# Side-chain changes in a nanobody against a Rummeliibacillus adhesin

The target, an adhesin from Rummeliibacillus: MKMTEQASEFFKKEMEENNYDTIRFYNLAGCCHPTLTAEFEPAEPGDKIEIVEGIQIAIEQAVVDDLKDITIGIDQSKDEVELILDGYIIPEACNCEEHEH

The starting nanobody, numbered sequentially along its chain: QVQLVESGGGLVQAGDSLRLSCAASGRRGIILGLGWFRQAPGKERERVASINLVTDKTDYADSVKGRFTISRDNAKRTLYLQMNTLKPEDTAVYYCAARGPFGRYYWGQGTQVTVSS

Folding the sequences together gives this model.
């Protein structure tokens, strides 16, 4: 797992200002399938721990393989800034009103 | 996860000023942007003002430029909207919003602003 300089600078600033020490990646429940999320949250028991650019990253075991070769970055090319994971395949969106199968 | 609560709305007359506040509670999480949105009856919710938290740049809808100012106080975890020279067209429910990673939004429940002529 790698991180761009811009992402590293943003996270270090936010973590210092708010007294956070960990970024946690985990699945959040979704309609058809889990949705990856990232939050300033403490590690949970069983998480894989990585140090990236001096930042502690906690990874829920369910997403460890999905994230092992990604690069964390920030995209500012549009009106809204986005957190991007280069090398991560985003699951297809589904319609929450319909439940297939 | 973050929770947002707006306050400061009310009934005022055209030309008056109001200051809206949005208090954040719970863990902040990764937040990439902060903003104020509004929704008038029968209309879609529209962006009023925003802060890009990576660059600290602000942006405003054309209809409020020069009259409204977005600001924040990180120590108090509070977002503000100073609304000057209010017009009847500014009548709406105003929502505080935070934008998280992967397109995720967190919304407050809104505060009513009514501007009479």
């Amino acid at each position: 797992m790698k991180m761009t300089e811009q992402a590293s600078e943003f996270f270090k600033k936010e973590m210092e200002e708010n007294n956070y020490d960990t970024i946690r990646f985990y699945n959040l429940a979704g309609c058809c399938h889990p949705t990856l999320t990232a939050e300033f949250e403490p590690a949970e028991p069983g998480d894989k721990i990585e140090i990236v650019e001096g930042i502690q990253i906690a990874i829920e075991q369910a997403v460890v393989d999905d994230l092992k070769d990604i690069t964390i970055g920030i995209d500012q090319s549009k009106d809204e800034v986005e957190l991007i994971l280069d090398g991560y395949i985003i699951p297809e969106a589904c319609n929450c009103e319909e439940h297939e199968h | 996860q973050v929770q947002l609560v707006e306050s400061g709305g009310g009934l005022v007359q055209a030309g008056d000023s109001l200051r809206l506040s949005c208090a954040a509670s719970g863990r902040r999480g990764i937040i990439l942007g902060l903003g104020w949105f509004r929704q008038a009856p029968g209309k879609e919710r529209e962006r009023v003002a925003s802060i890009n938290l990576v660059t600290d740049k602000t942006d405003y809808a054309d209809s409020v430029k020069g009259r409204f100012t977005i600001s924040r106080d990180n120590a108090k975890r509070t977002l503000y909207l100073q609304m000057n020279t209010l017009k009847p067209e500014d009548t709406a429910v105003y929502y505080c919003a935070a934008r998280g990673p992967f397109g995720r939004y967190y919304w407050g429940q809104g505060t009513q602003v009514t501007v009479s002529s």

Every structure and binding effect described here is a computational prediction, not a measurement.

1. The I30→H mutant, compared with the parent sequence, is predicted to bind far more weakly. In the parent, I30 of the binder's CDR1 lies against target residues F11, A38, E39 and F40, where a helix, a strand and a loop come together. With histidine there, the complex cannot be placed reliably. A polar, flat ring is probably a poor substitute for an aliphatic side chain beside these phenylalanines, and I30 stays.

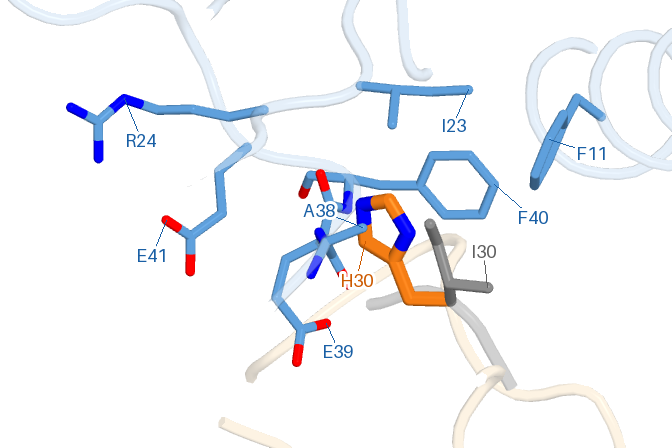
I30→H is overlaid on the parent's pose near target F11, A38, E39 and F40, with the old side chain gray, the new one orange and target residues blue. The close-ups each come from a single predicted structure, whose polar contacts are dashed; the text goes by what most predictions agree on, which may be fewer bonds.

2. For L34→V, computed binding is about the same as for the parent sequence. Neither leucine nor valine at this CDR1 position makes a lasting contact with the target, so shortening the side chain presumably leaves the interface undisturbed. The change is not kept.

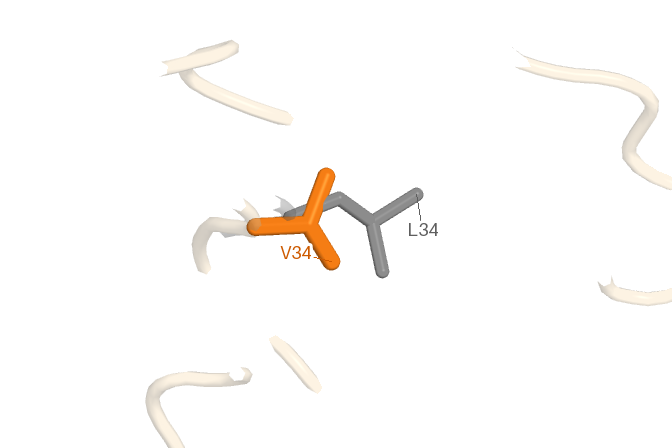
L34→V is shown with no target residue near enough to draw.

3. With V54→L in place, the target is predicted to be engaged far less well than by the parent sequence. V54, in the binder's CDR2, rests against a hydrophobic cluster formed by target F10, I74 and V81, whereas the mutant yields no dependable model of the complex. Leucine is also hydrophobic, but it is longer and branches farther from the backbone, which suggests a problem of fit. Valine is retained.

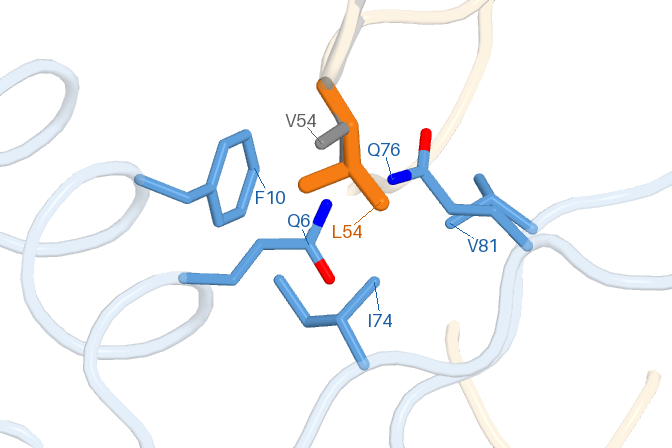
V54→L is overlaid on the parent's pose beside target F10, I74 and V81.

4. Taken alone, L32→I is expected to give weaker binding than the parent sequence. The CDR1 leucine contacts target F10, E82 and L83, and isoleucine keeps these while adding target V81. However, the binder shifts: its F102 reaches target A38, and its G103 loses a backbone hydrogen bond to target E82. Moving the branch closer to the backbone may force a less comfortable seating despite the added contacts. L32 remains.

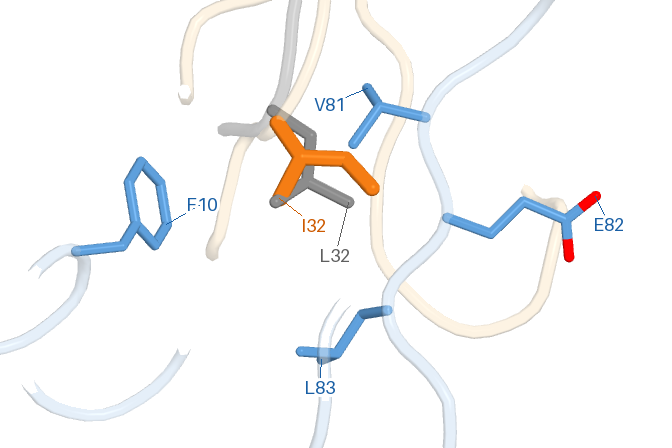
L32→I is shown with target F10, V81, E82 and L83.

5. The G103→R mutant and the parent sequence are predicted to bind about equally. Glycine at this CDR3 position hydrogen-bonds to target E82 through its backbone, and arginine does the same. A positive side chain near a glutamate might seem useful, but no salt bridge appears. The interaction evidently depends on the main chain, and the change is not adopted.

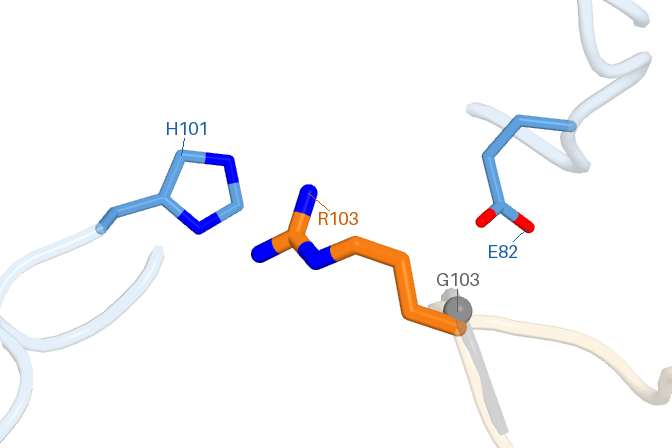
G103→R is shown with target E82 and H101.

6. For V54→I, computed binding is greatly weakened relative to the parent sequence. Isoleucine still touches target F10, I74 and V81, but the binder moves and its N52 loses contact with target V81. Isoleucine preserves valine's branching and adds just one carbon. Together with the leucine result, this suggests that the site has little room for anything larger than valine, which stays.

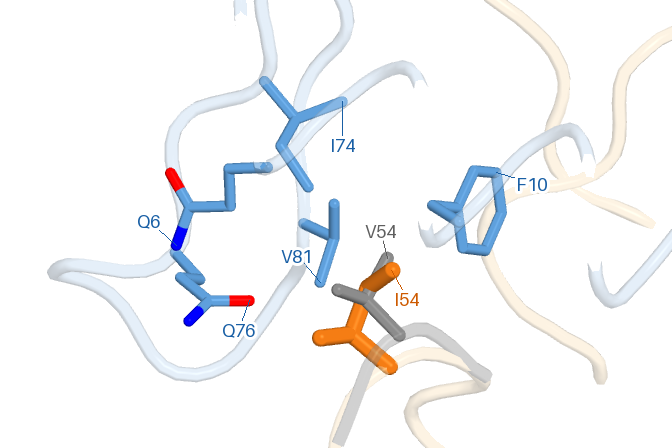
V54→I is shown with target Q6, F10, I74, Q76 and V81.

7. With R27→I in place, the target is predicted to be engaged about as well as by the parent sequence. The CDR1 arginine lies against target E41, while the isoleucine instead makes a backbone hydrogen bond to target Y20. Binder R28 takes over the E41 contact and forms a main-chain hydrogen bond with target F40, and the bond from binder G103 to target E82 disappears. Gains and losses seem to balance, and R27 is kept.

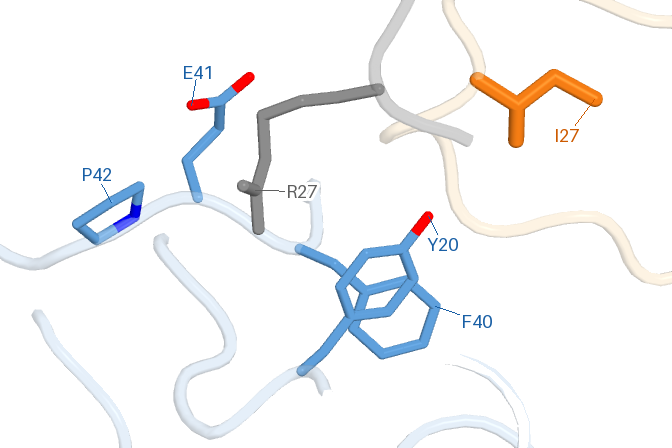
R27→I is shown with target Y20, F40, E41 and P42.

8. On its own, R27→L is expected to bind about as tightly as the parent sequence. Leucine likewise trades the contact with target E41 for a backbone hydrogen bond to target Y20, and binder R28 again engages target F40 and E41. Binder R77 also gains a hydrogen bond to target N18. The loop appears able to compensate for losing the charge at position 27, but without net benefit, so the parent is unchanged.

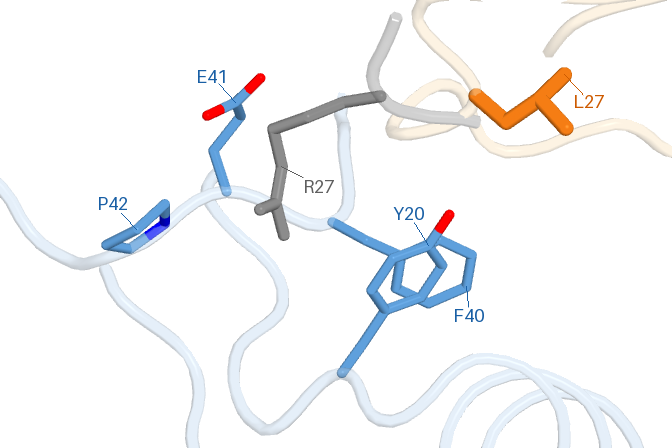
R27→L is shown with target Y20, F40, E41 and P42.

9. Set against the parent sequence, the I30→A mutant is predicted to bind much more weakly. Alanine removes most of the side chain that meets target F11, A38, E39 and F40, and no trustworthy binding arrangement emerges. Since alanine is nonpolar, avoiding polarity is apparently not enough here: the side chain probably has to fill the space as well. Isoleucine is retained.

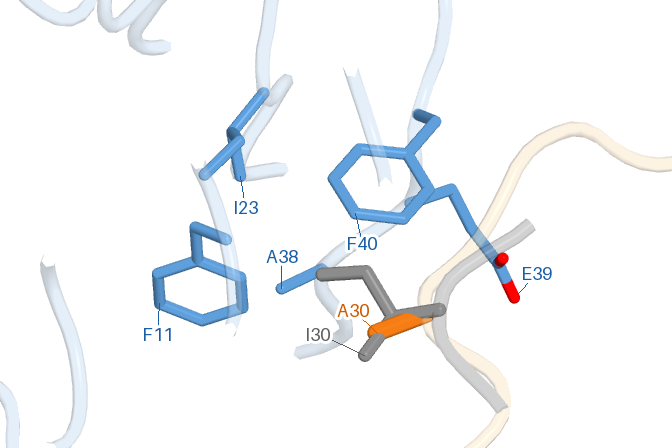
I30→A is overlaid on the parent's pose near target F11, I23, A38, E39 and F40.

10. For L34→T, computed binding is essentially unchanged from the parent sequence. Threonine adds a hydroxyl group but, like leucine and valine, finds no consistent partner on the target. This binder position seems to lie outside the working interface, and L34 stays.

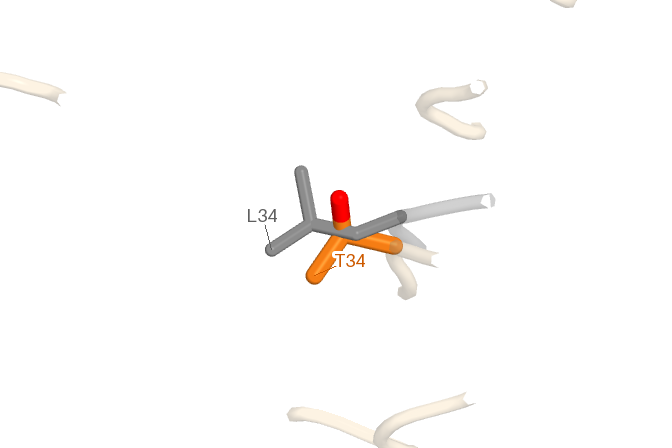
L34→T is shown with no target residue within drawing range.

11. With T55→D in place, the target is predicted to be engaged better than by the parent sequence. The CDR2 threonine only grazes Q76, in a target loop, whereas aspartate forms a hydrogen bond with it. A carboxylate is a good acceptor for a glutamine amide, so the gain plausibly comes from turning a marginal contact into a specific one while leaving binder V54 in place next door. This mutant becomes the parent sequence.

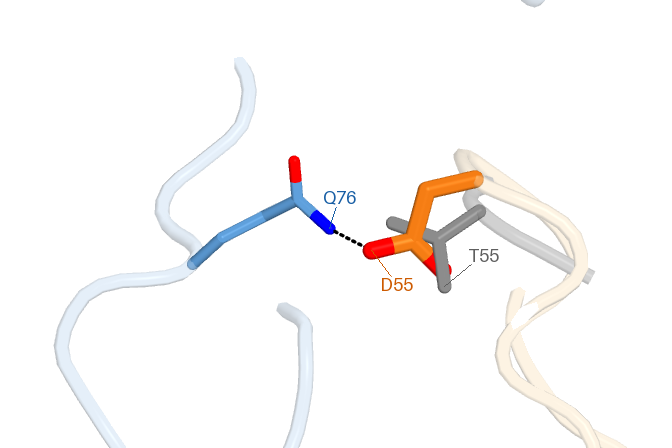
T55→D is shown with target Q76.

12. Taken alone, P101→A is expected to bind about as well as the new parent sequence. Both proline and alanine at this CDR3 position touch target L83. Elsewhere in the binder, R28 gains contact and a main-chain hydrogen bond with target F40, and L32 reaches target V81. In exchange, binder R27 loses a salt bridge to target E41, and binder I30 loses its contact and backbone hydrogen bond with target E39. The proline ring appears dispensable, but the change is not carried forward.

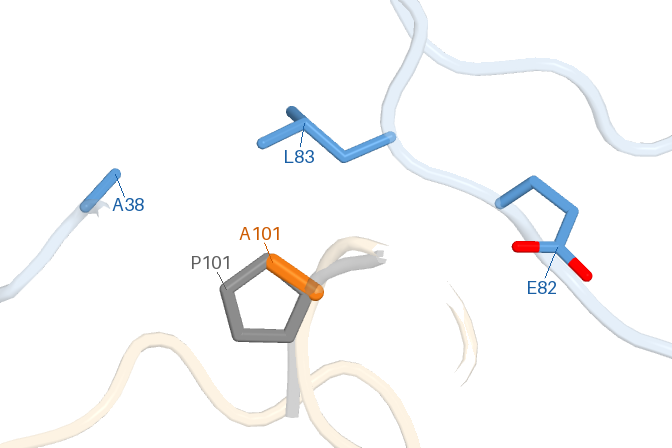
P101→A is shown with target A38, E82 and L83.

13. The I30→L mutant is predicted to bind much as the parent sequence does. Leucine preserves the contacts with target F11, A38, E39 and F40 and the backbone hydrogen bond to E39, while binder P101 picks up target A38. Unlike histidine and alanine, leucine matches isoleucine in both volume and hydrophobicity, which probably matter more here than the position of the branch. With no clear gain, I30 remains.

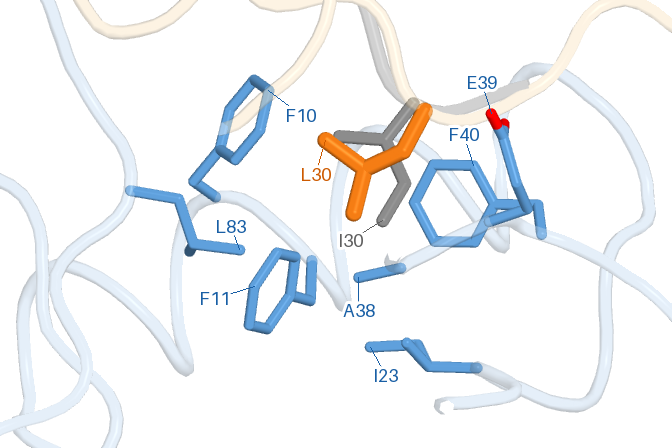
I30→L is shown with target F11, A38, E39 and F40.

14. For G29→P, computed binding is improved relative to the parent sequence. The CDR1 glycine brushes target Y20, E39 and F40, and proline just as lightly brushes target A38, E39 and F40. Binder R28 now settles against target F40 and hydrogen-bonds with its backbone. Meanwhile, binder R27 loses its salt bridge to target E41, and binder I30 loses its contact and hydrogen bond with target E39. A similar exchange brought no gain with P101→A, so contacts alone do not explain the result. Proline may help by stiffening the loop in a shape suited to binding. The change joins T55→D in the parent sequence.

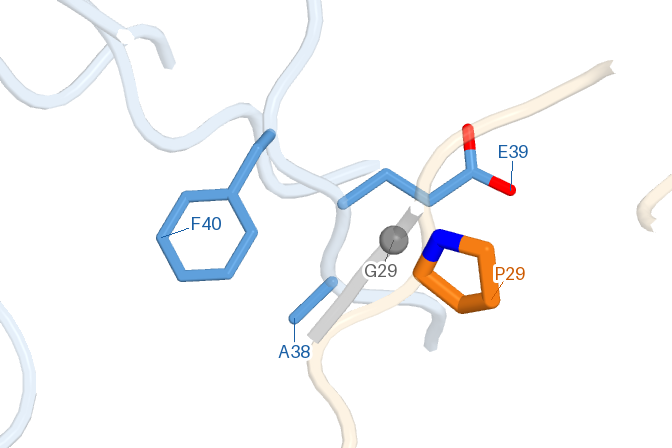
G29→P is shown with target A38, E39 and F40.

15. With I30→Q in place, the target is predicted to be engaged far less well than by the parent sequence. In this parent, binder I30 lies against target F11, A38 and F40 and shares a main-chain hydrogen bond with A38. The glutamine mutant cannot be positioned with confidence. Glutamine has reasonable bulk, but burying its amide against aromatic rings is probably costly. The change is dropped.

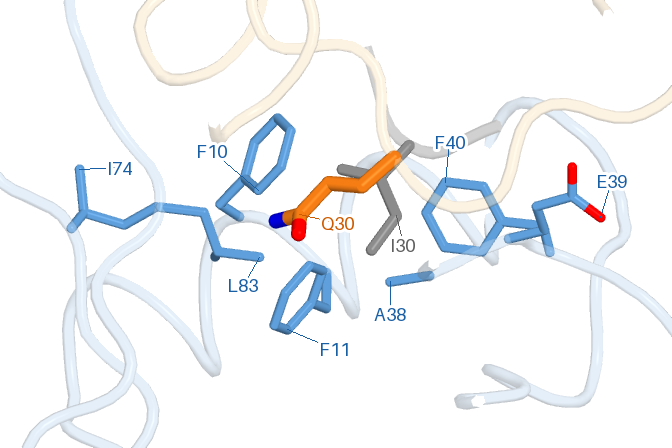
I30→Q is overlaid on the parent's pose near target F10, F11, A38 and F40.

16. On its own, I30→S is expected to bind far less tightly than the parent sequence. No reliable model of the complex replaces the one in which isoleucine meets target F11, A38 and F40. Serine is both small and polar, combining the likely shortcomings of alanine and glutamine, and I30 is kept.

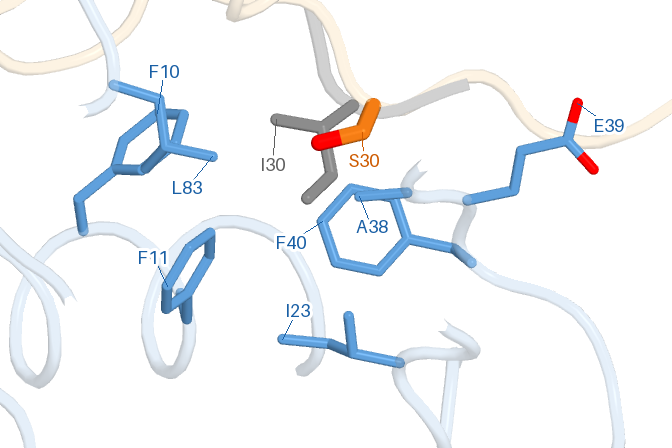
I30→S is overlaid on the parent's pose near target F11, A38, E39 and F40.

The best design overall is G29→P/T55→D, which is predicted to bind far better than the starting nanobody and has a confidently modelled interface.

Its sequence is: QVQLVESGGGLVQAGDSLRLSCAASGRRPIILGLGWFRQAPGKERERVASINLVDDKTDYADSVKGRFTISRDNAKRTLYLQMNTLKPEDTAVYYCAARGPFGRYYWGQGTQVTVSS

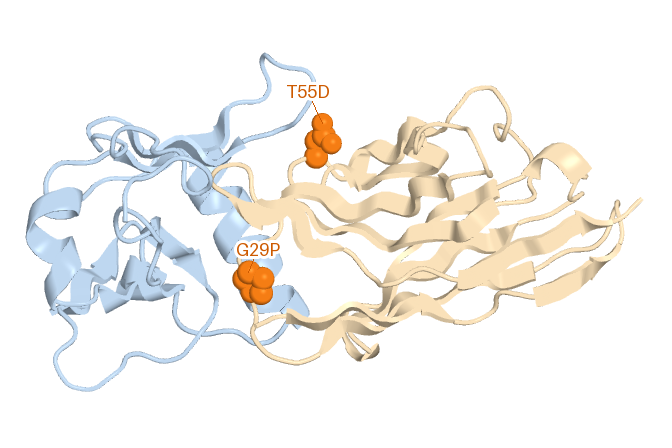
The final complex is shown with the target pale blue, the binder pale orange and the changed side chains, P29 and D55, as orange spheres.

For this target, the predictions favor closely fitted hydrophobic side chains at binder positions 30, 32 and 54. Position 30 needs a bulky aliphatic residue, isoleucine or leucine, against target F11, A38 and F40. Position 54 does best with valine against target F10, I74 and V81, and position 32 prefers leucine to isoleucine beside target F10 and L83. Next to these anchors, the predictions favor proline at 29 and aspartate at 55, the latter as a hydrogen-bond partner for target Q76.

The final model also pairs complementary charges: binder R99 with target E80 and E82, binder R27 and R28 with target E39 and E41 respectively, binder R72 with target E14 and E17, and binder D56 with target K13. Binder F102 adds hydrophobic contact with target L36 and L85. Of these binder residues only R27 is tested, and it proves replaceable, so the importance of the others is inferred from structure alone. Positions 34, 101 and 103 also tolerate the changes tried, without benefit. What the predictions argue against is a small or polar residue at 30, a side chain larger than valine at 54, and the assumption that one hydrophobic residue can always stand in for another.